Recognition of a HIT domain protein by a nanobody

A loop histidine marks this site on a HIT domain-containing protein from a Gammaproteobacteria bacterium. Its ring can both pack and hydrogen-bond, and it shares the surface with aromatic, aliphatic and charged side chains. The binder is a 116-residue nanobody, numbered sequentially along its chain. All structures and binding outcomes here are computer predictions, not measurements.

Target sequence: MEFQLDSRLKDDTFFIGDLPLSKVLLMNIANFPWIILVPRINDVSEIFDLNIEHQQKYFEECNFLLKGMSELYLSNKMNIATLGNIVPQLHTHIIVRFTHDDAWPSPVWSHSENNQYNPEEAKLQIDKIGKLLDHYV

Starting nanobody: EVQLVESGGGQVETGGSLRLSCQASGSTFELLRIAWFRQRPGKEREFVATIYPGADVATYGSSVKGRFTISRDNAKSTVYLQMNSLKPEDTAVYYCYAKSRSSESWGQGTQVTVSS

Backbone model:
């Protein structure tokens, strides 16, 4: 069966591109550079639902994105989280944090006044992160 | 080792405009994250805007979004802050900030005064 992205993830994000295992999405919250990684495997809700080989590949892709996003934005810190209480399809948030960002030092979910990207802003972010994906080996 | 020099501050009436400049030296300009902060009287330094390395991708503080625009000119190693629709609350010392992979630098500040 073809991989199906949860509609809530699709509706809340922009597609950036694919890595070997996962889709990479831009969260439509302009306050933070924030991407979501989704392994293209149906019926997976938890990391332990992945077999060991897929767990290793998923973590390799997460680490690539953590380092690449940190360099791309010159972060003060990176945050990573897998939260499935609303959307049960396995997905992992990778978020660039700055000491001046709207939520520092709290997690981004503590901040309630979020802005969406306008189309031109979204395109610039997608292009910037898309070029990073081209360097995956 | 990045040196930053701000300019363009001054006095302007409510509703007016100013453009601040921040010229950077001592590092590869295109690889810097450059930002503006401001310190209003009696307040702590607060974030105004940032522009990320390599592109015109920017983020703004909520109090200035829609009124201020940050931009960069790589050929002149300069970042600009265009400030429109100025309010008395925008009166502050404006500081340029640069982050590289290994270091952070601050400029000396430039005063902006918005009169009623």
């Amino acid at each position: 069966m073809e991989f199906q992205l949860d509609s809530r993830l699709k509706d809340d994000t922009f597609f950036i591109g694919d890595l070997p295992l996962s889709k990479v999405l831009l969260m439509n919250i302009a306050n933070f550079p924030w991407i979501i990684l989704v392994p293209r495997i149906n019926d997976v809700s938890e990391i332990f639902d992945l077999n060991i080989e897929h767990q290793q590949k998923y973590f390799e892709e997460c680490n690539f994105l953590l380092k690449g996003m940190s360099e791309l934005y010159l972060s003060n810190k990176m945050n990573i989280a897998t939260l499935g209480n609303i959307v049960p399809q396995l997905h992992t948030h990778i978020i660039v944090r700055f000491t001046h960002d709207d939520a520092w030092p709290s997690p981004v979910w503590s901040h309630s006044e979020n802005n969406q990207y306008n189309p031109e802003e979204a395109k610039l972010q997608i292009d910037k992160i898309g070029k990073l994906l081209d360097h995956y080996v | 080792e990045v040196q930053l020099v701000e300019s363009g501050g001054g006095q302007v009436e409510t509703g007016g405009s100013l453009r601040l400049s921040c010229q950077a030296s001592g590092s590869t300009f295109e690889l810097l994250r450059i930002a503006w902060f401001r310190q209003r009287p009696g307040k702590e330094r607060e974030f105004v805007a940032t522009i990320y390395p390599g592109a015109d991708v920017a983020t703004y503080g909520s109090s200035v979004k829609g009124r201020f625009t940050i931009s960069r000119d790589n050929a002149k190693s300069t970042v600009y802050l265009q400030m429109n629709s100025l309010k008395p609350e925008d009166t502050a010392v404006y500081y340029c900030y640069a982050k590289s992979r290994s270091s952070e630098s601050w400029g000396q500040g430039t005063q902006v005064t918005v009169s009623s």

In the starting model, target His100 lies against the binder's framework residues Phe37 and Phe47 and hydrogen-bonds to Arg33 of CDR1, the first binding loop. That arginine also reaches target Tyr73, Leu74 and Phe98. CDR2 contributes Tyr52, Pro53 and Val57, and CDR3 contributes Arg101. Every mutation is in the binder, and each variant is compared with the baseline, the best design so far.

If Pro53Ile/Arg101Tyr is tested, it should come out far behind the baseline. Pro53 rests on target Leu74 and hydrogen-bonds through its backbone to target Lys128, while Arg101 forms a salt bridge with target Glu71. The variant has no reliable pose, possibly because it gives up both a loop constraint and a charge.

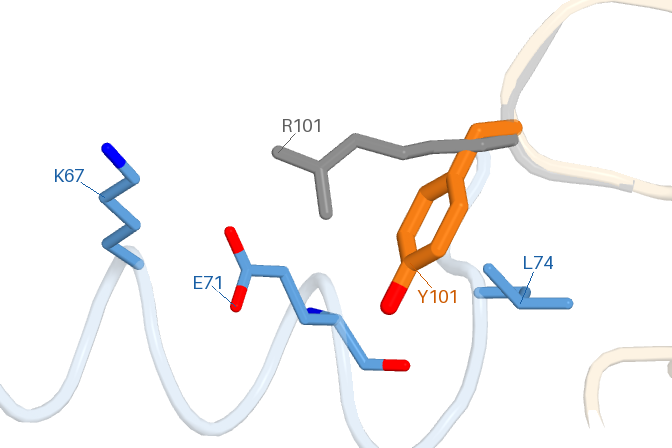
Arg101Tyr on the baseline pose, with the old side chain gray, the new one orange, and target Lys67, Glu71 and Leu74 blue. Dashes in these pictures mark polar contacts in a single prediction; some don't hold up in repeat predictions, and the text doesn't count them.

If Leu31Met/Asp56Gly were made, binding would probably be severely compromised. Leu31 in CDR1 only grazes target Leu74, as Asp56 in CDR2 does target Leu124. Such light contacts do not explain why the variant cannot be placed with confidence, although glycine may loosen the loop.

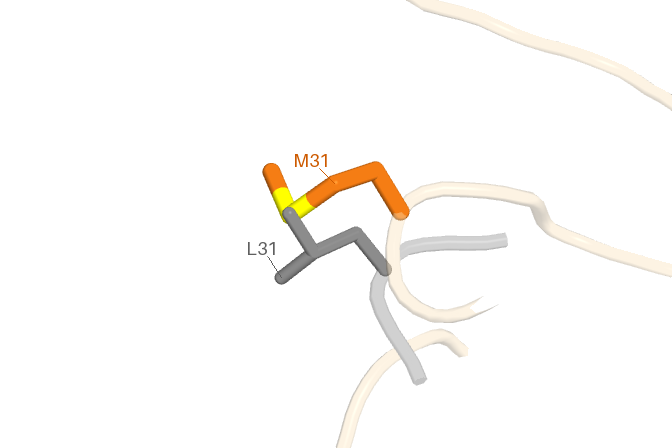
Leu31Met, with no target residue near enough to draw.

Following Tyr52Trp/Ser100Asp, the nanobody is predicted to bind much more weakly. Tyr52 sits against target Tyr73 and Phe98, and Ser100 in CDR3 brushes target Leu74. No dependable complex emerges. The larger indole may not fit, or aspartate may be poorly accommodated beside a leucine.

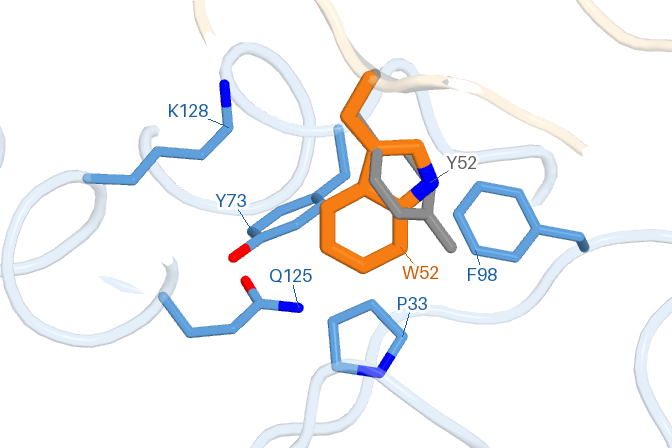
Tyr52Trp on the baseline pose, near target Tyr73, Phe98 and Lys128.

Relative to the baseline, Pro53Phe/Arg101Asp probably binds far worse. A bulky ring replaces the compact proline at target Leu74, and an acid replaces the partner of target Glu71. Crowding and repulsion are both plausible, but the new pose is too uncertain to show either.

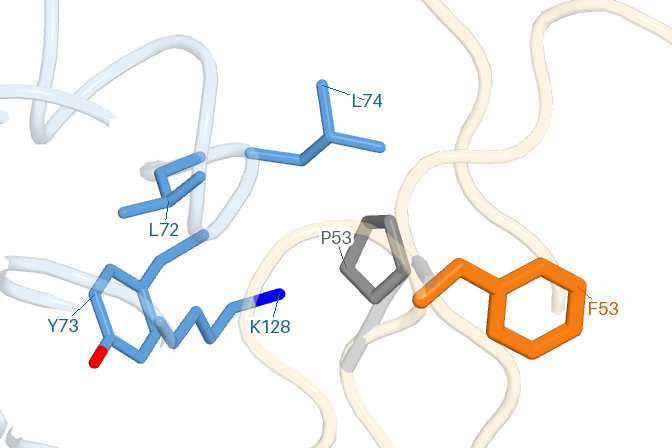
Pro53Phe on the baseline pose, near target Tyr73, Leu74 and Lys128.

With Lys99Asn/Arg101Met, the nanobody is expected to bind much less strongly. Lys99 in CDR3 lightly touches target Leu74, Ser75 and Asn76. Methionine keeps much of the length of Arg101 but cannot form its salt bridge. No convincing pose remains, perhaps because CDR3 loses positive charge at both positions.

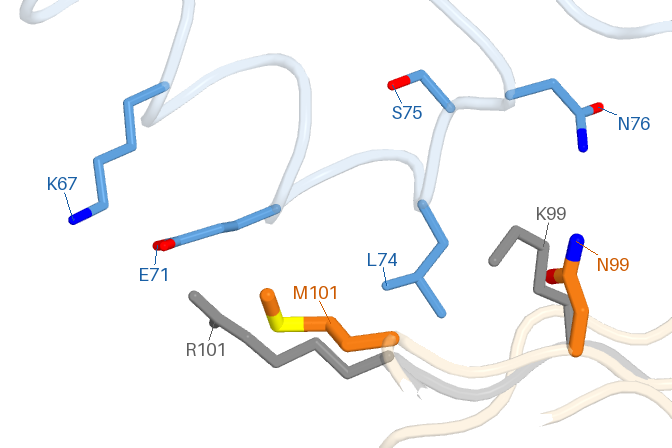
Lys99Asn/Arg101Met on the baseline pose, near target Glu71, Leu74, Ser75 and Asn76.

If tested, Pro53Arg/Thr59Ile should fall well behind the baseline. Thr59 in CDR2 only skims target Ala30 and Asn31, whereas Pro53 lies directly against the target. Exchanging its ring for a long, charged chain may be what unsettles the pose, though the two mutations cannot be separated.

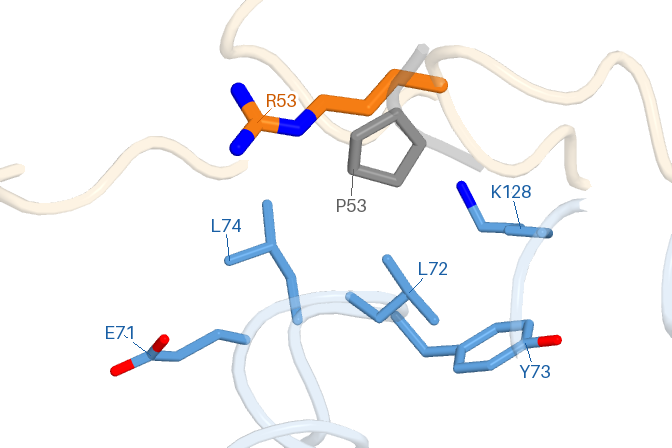
Pro53Arg on the baseline pose, near target Glu71, Leu74 and Lys128.

Were Arg33Tyr/Thr59Gln made, binding would probably suffer greatly. Arg33 hydrogen-bonds to the backbone of target Tyr73 and Leu74 as well as to His100, and lies along target Leu74 and Phe98. Tyrosine offers a packing surface but lacks arginine's spread of hydrogen-bond donors, which may explain the absence of a credible pose.

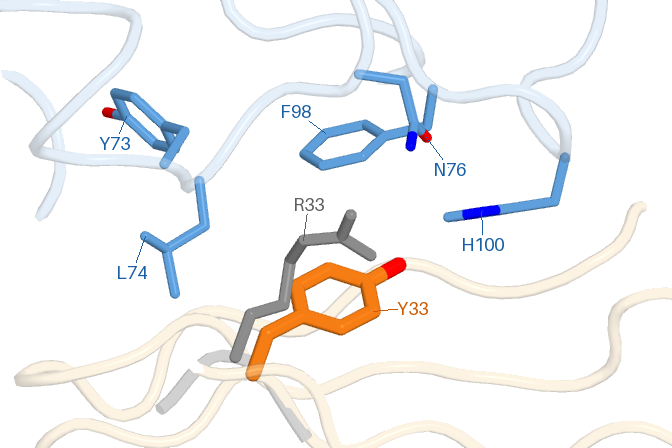
Arg33Tyr with target Tyr73, Leu74, Phe98 and His100.

Following Ala55Ser/Arg101Lys, the nanobody is predicted to bind more strongly. Ala55 in CDR2 has no steady contact, whereas serine hydrogen-bonds to target Lys128. Lys101 only grazes target Glu71 and Leu74, giving up the salt bridge but also arginine's close approach to the like charge of target Lys67. The gain could come from the new hydrogen bond, reduced repulsion or both. Both mutations are carried forward in the new baseline.

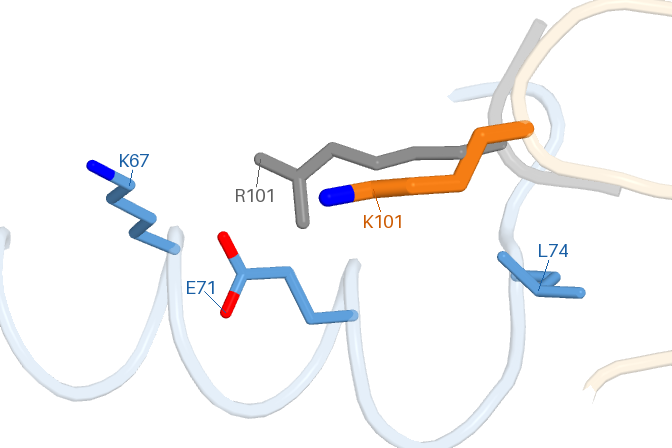
Arg101Lys with target Lys67, Glu71 and Leu74.

Relative to this baseline, Ser55Glu/Lys101His probably binds far worse. Glutamate could in principle replace serine's hydrogen bond to target Lys128 with a salt bridge, yet no trustworthy pose supports that. It may be too long, and the mostly neutral histidine removes a positive charge near target Glu71.

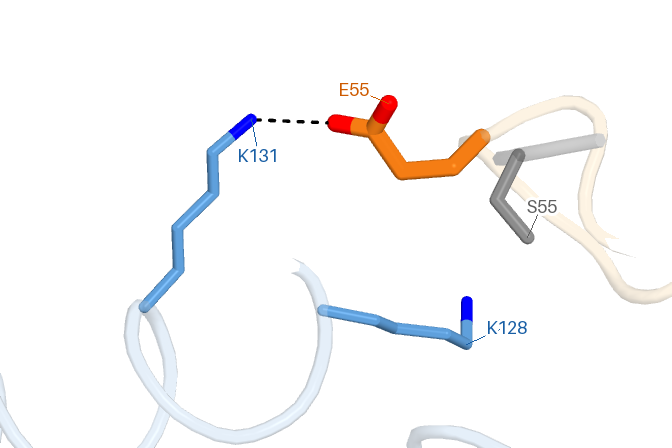
Ser55Glu with target Lys128 and Lys131.

Carrying Tyr52Arg/Lys99Asp, the nanobody is expected to bind much less strongly. The ring that meets target Tyr73 and Phe98 becomes a flexible cation, and the charge beside target Leu74, Ser75 and Asn76 is reversed. The binding mode is unresolved, with lost aromatic packing a reasonable suspect.

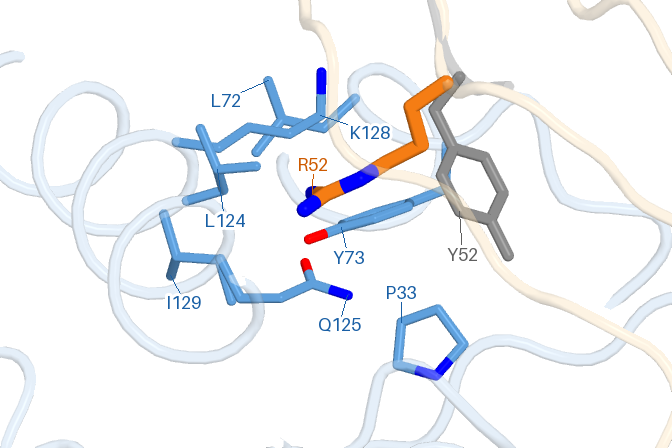
Tyr52Arg on the baseline pose, near target Tyr73, Gln125 and Lys128.

If Val57Ile/Lys99Phe is tested, it should trail the baseline by a wide margin. Val57 nestles against Leu124, Gln125 and Lys128 on a target helix, where even one extra carbon may be too much. Phenylalanine meanwhile replaces a lightly contacting charge with rigid bulk. Without a reliable pose, either could be responsible.

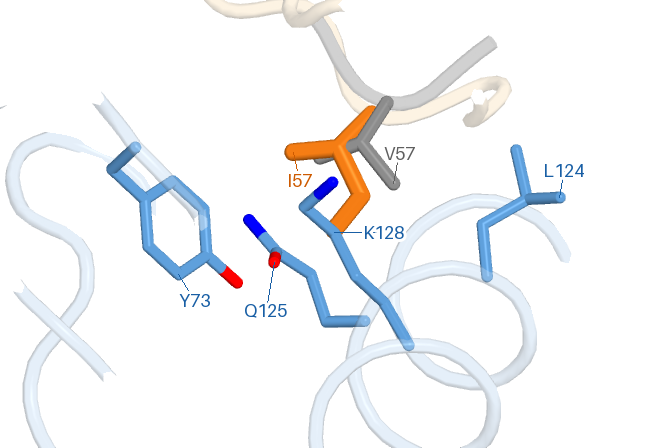
Val57Ile on the baseline pose, near target Leu124, Gln125 and Lys128.

If Ser55Pro/Lys101Leu were made, binding would probably be badly impaired. Proline removes the hydroxyl near target Lys128 and restricts the backbone, while leucine removes the charge near target Glu71. The starting design docks with alanine at position 55, so the missing hydroxyl alone seems unlikely to explain why this variant finds no clear pose.

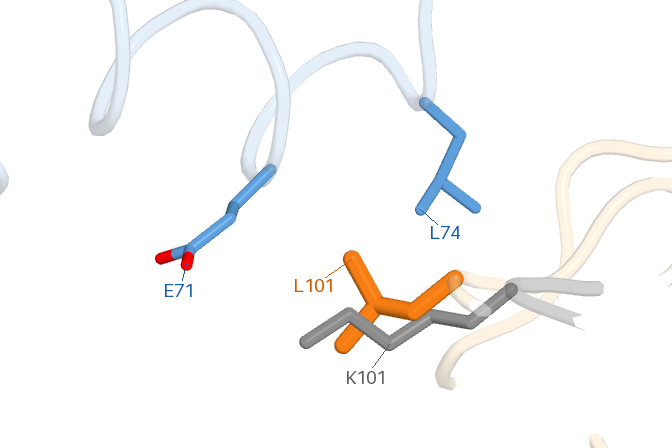
Lys101Leu with target Glu71 and Leu74.

Following Arg33Gly/Pro53Val, predicted binding is much weaker. Glycine deletes the side chain that links the target's backbone to its His100, and valine replaces a proline that in this baseline rests on target Tyr73 and Leu74. Disturbing these adjoining contacts together plausibly accounts for the ill-defined complex.

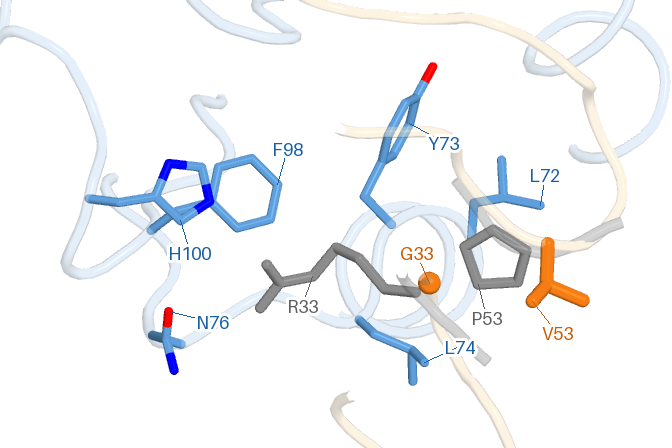
Arg33Gly/Pro53Val on the baseline pose, near target Tyr73, Leu74, Phe98 and His100.

Compared with the baseline, Leu31Ser/Tyr52Asn probably binds far worse. Small polar groups replace a leucine that brushes target Leu74 and the ring against target Tyr73 and Phe98. The new contacts are uncertain, but asparagine is presumably too short and polar to cover that aromatic surface.

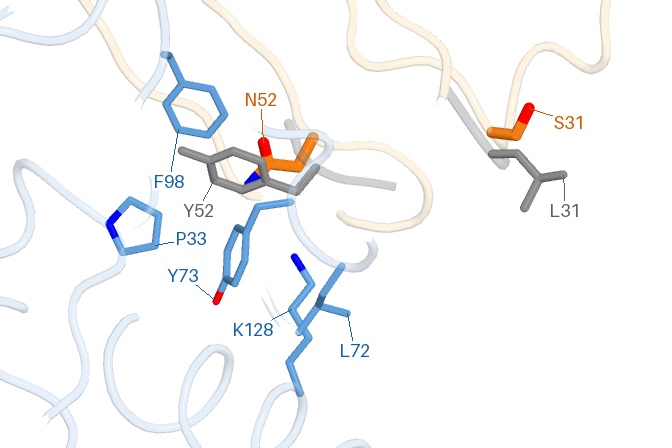
Leu31Ser/Tyr52Asn with target Pro33, Tyr73 and Phe98.

With Arg33Val/Lys99Ile, the nanobody is expected to bind far less strongly. Valine's side chain can make none of arginine's hydrogen bonds, and isoleucine puts hydrocarbon where lysine approaches target Ser75 and Asn76. No firm pose results, suggesting that hydrophobicity is no substitute for reach and polarity here.

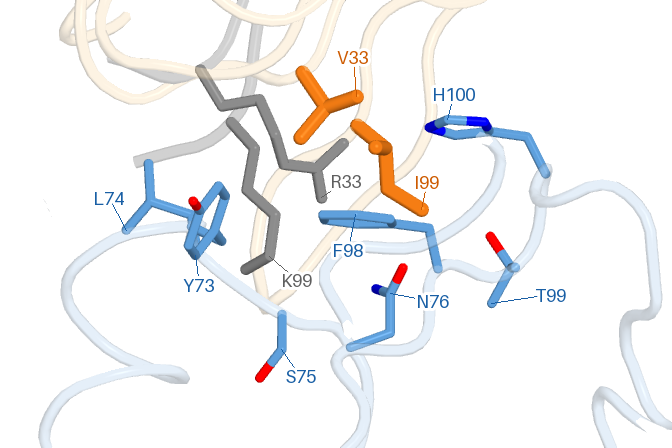
Arg33Val/Lys99Ile with target Leu74, Ser75, Asn76, Phe98 and His100.

If tested, Arg33Asn/Ser55Gln should come out far behind the baseline. Both amides can hydrogen-bond, yet the variant cannot be docked reliably. Length may be the reason, with asparagine too short to span target Tyr73 and His100, and glutamine too long for serine's place beside target Lys128.

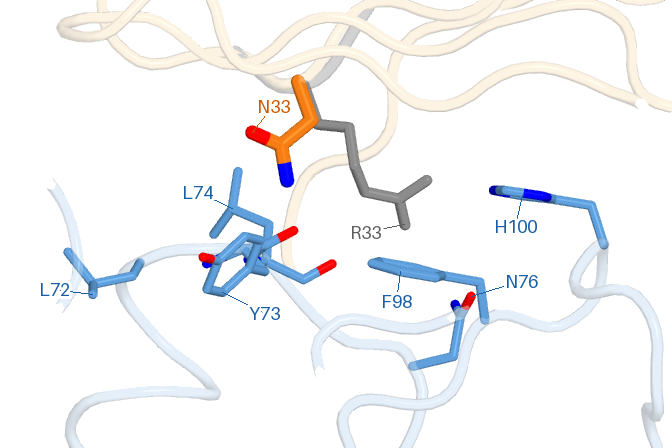
Arg33Asn on the baseline pose, near target Tyr73, Leu74, Phe98 and His100.

If Tyr52Phe/Val57Ala were made, binding would probably be improved. Phe52 keeps the packing against target Tyr73 and Phe98, so the hydroxyl appears dispensable. Ala57 only skims target Leu124, Gln125 and Lys128, where valine presses against them, and binder Asp56 now settles onto Leu124. The smaller side chains may let CDR2 seat more comfortably, though neither mutation can be credited alone. Both are kept.

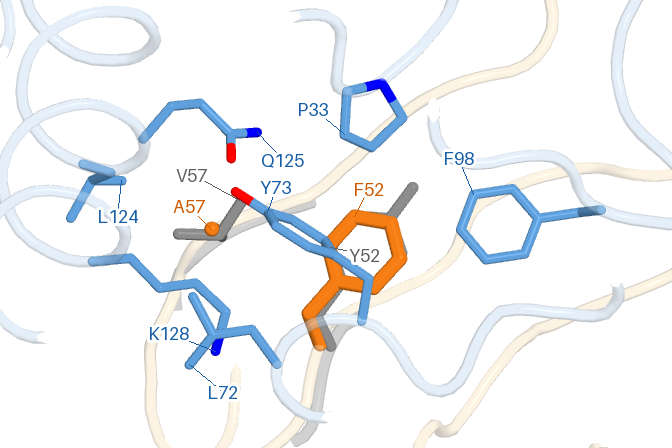
Tyr52Phe/Val57Ala with target Tyr73, Phe98, Leu124, Gln125 and Lys128.

The best design overall is therefore Tyr52Phe/Ala55Ser/Val57Ala/Arg101Lys. It is predicted to bind far better than the starting nanobody, and its interface is modelled with moderate confidence.

Final nanobody: EVQLVESGGGQVETGGSLRLSCQASGSTFELLRIAWFRQRPGKEREFVATIFPGSDAATYGSSVKGRFTISRDNAKSTVYLQMNSLKPEDTAVYYCYAKSKSSESWGQGTQVTVSS

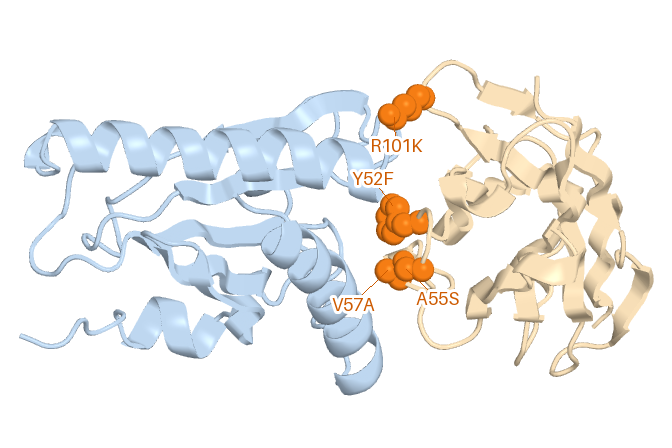
The final complex, with the target pale blue, the binder pale orange and the side chains that differ from the start as orange spheres.

For this target, the predictions favor a binder that keeps Arg33, whose length and hydrogen-bond donors suit the span from the backbone of target Tyr73 and Leu74 to His100. Binder Phe37 and Phe47 pack against that histidine, and framework Lys65 meets target Asn115 and forms a salt bridge with Glu121, although no variant probes these framework positions.

In CDR2, the favored pattern is compact: phenylalanine at 52 against target Tyr73 and Phe98, proline at 53 against target Leu74, serine at 55 for target Lys128, and aspartate at 56 against target Leu124, with alanine beside it at 57. In CDR3, the predictions favor lysine at 99 and 101, despite their light contacts.

They argue against replacing binder Arg33 or Pro53, placing tryptophan or a polar nonaromatic residue at 52, putting proline or a long side chain at 55, enlarging 57, or removing positive charge from CDR3. Because every mutation comes paired with another, each of these preferences remains an inference.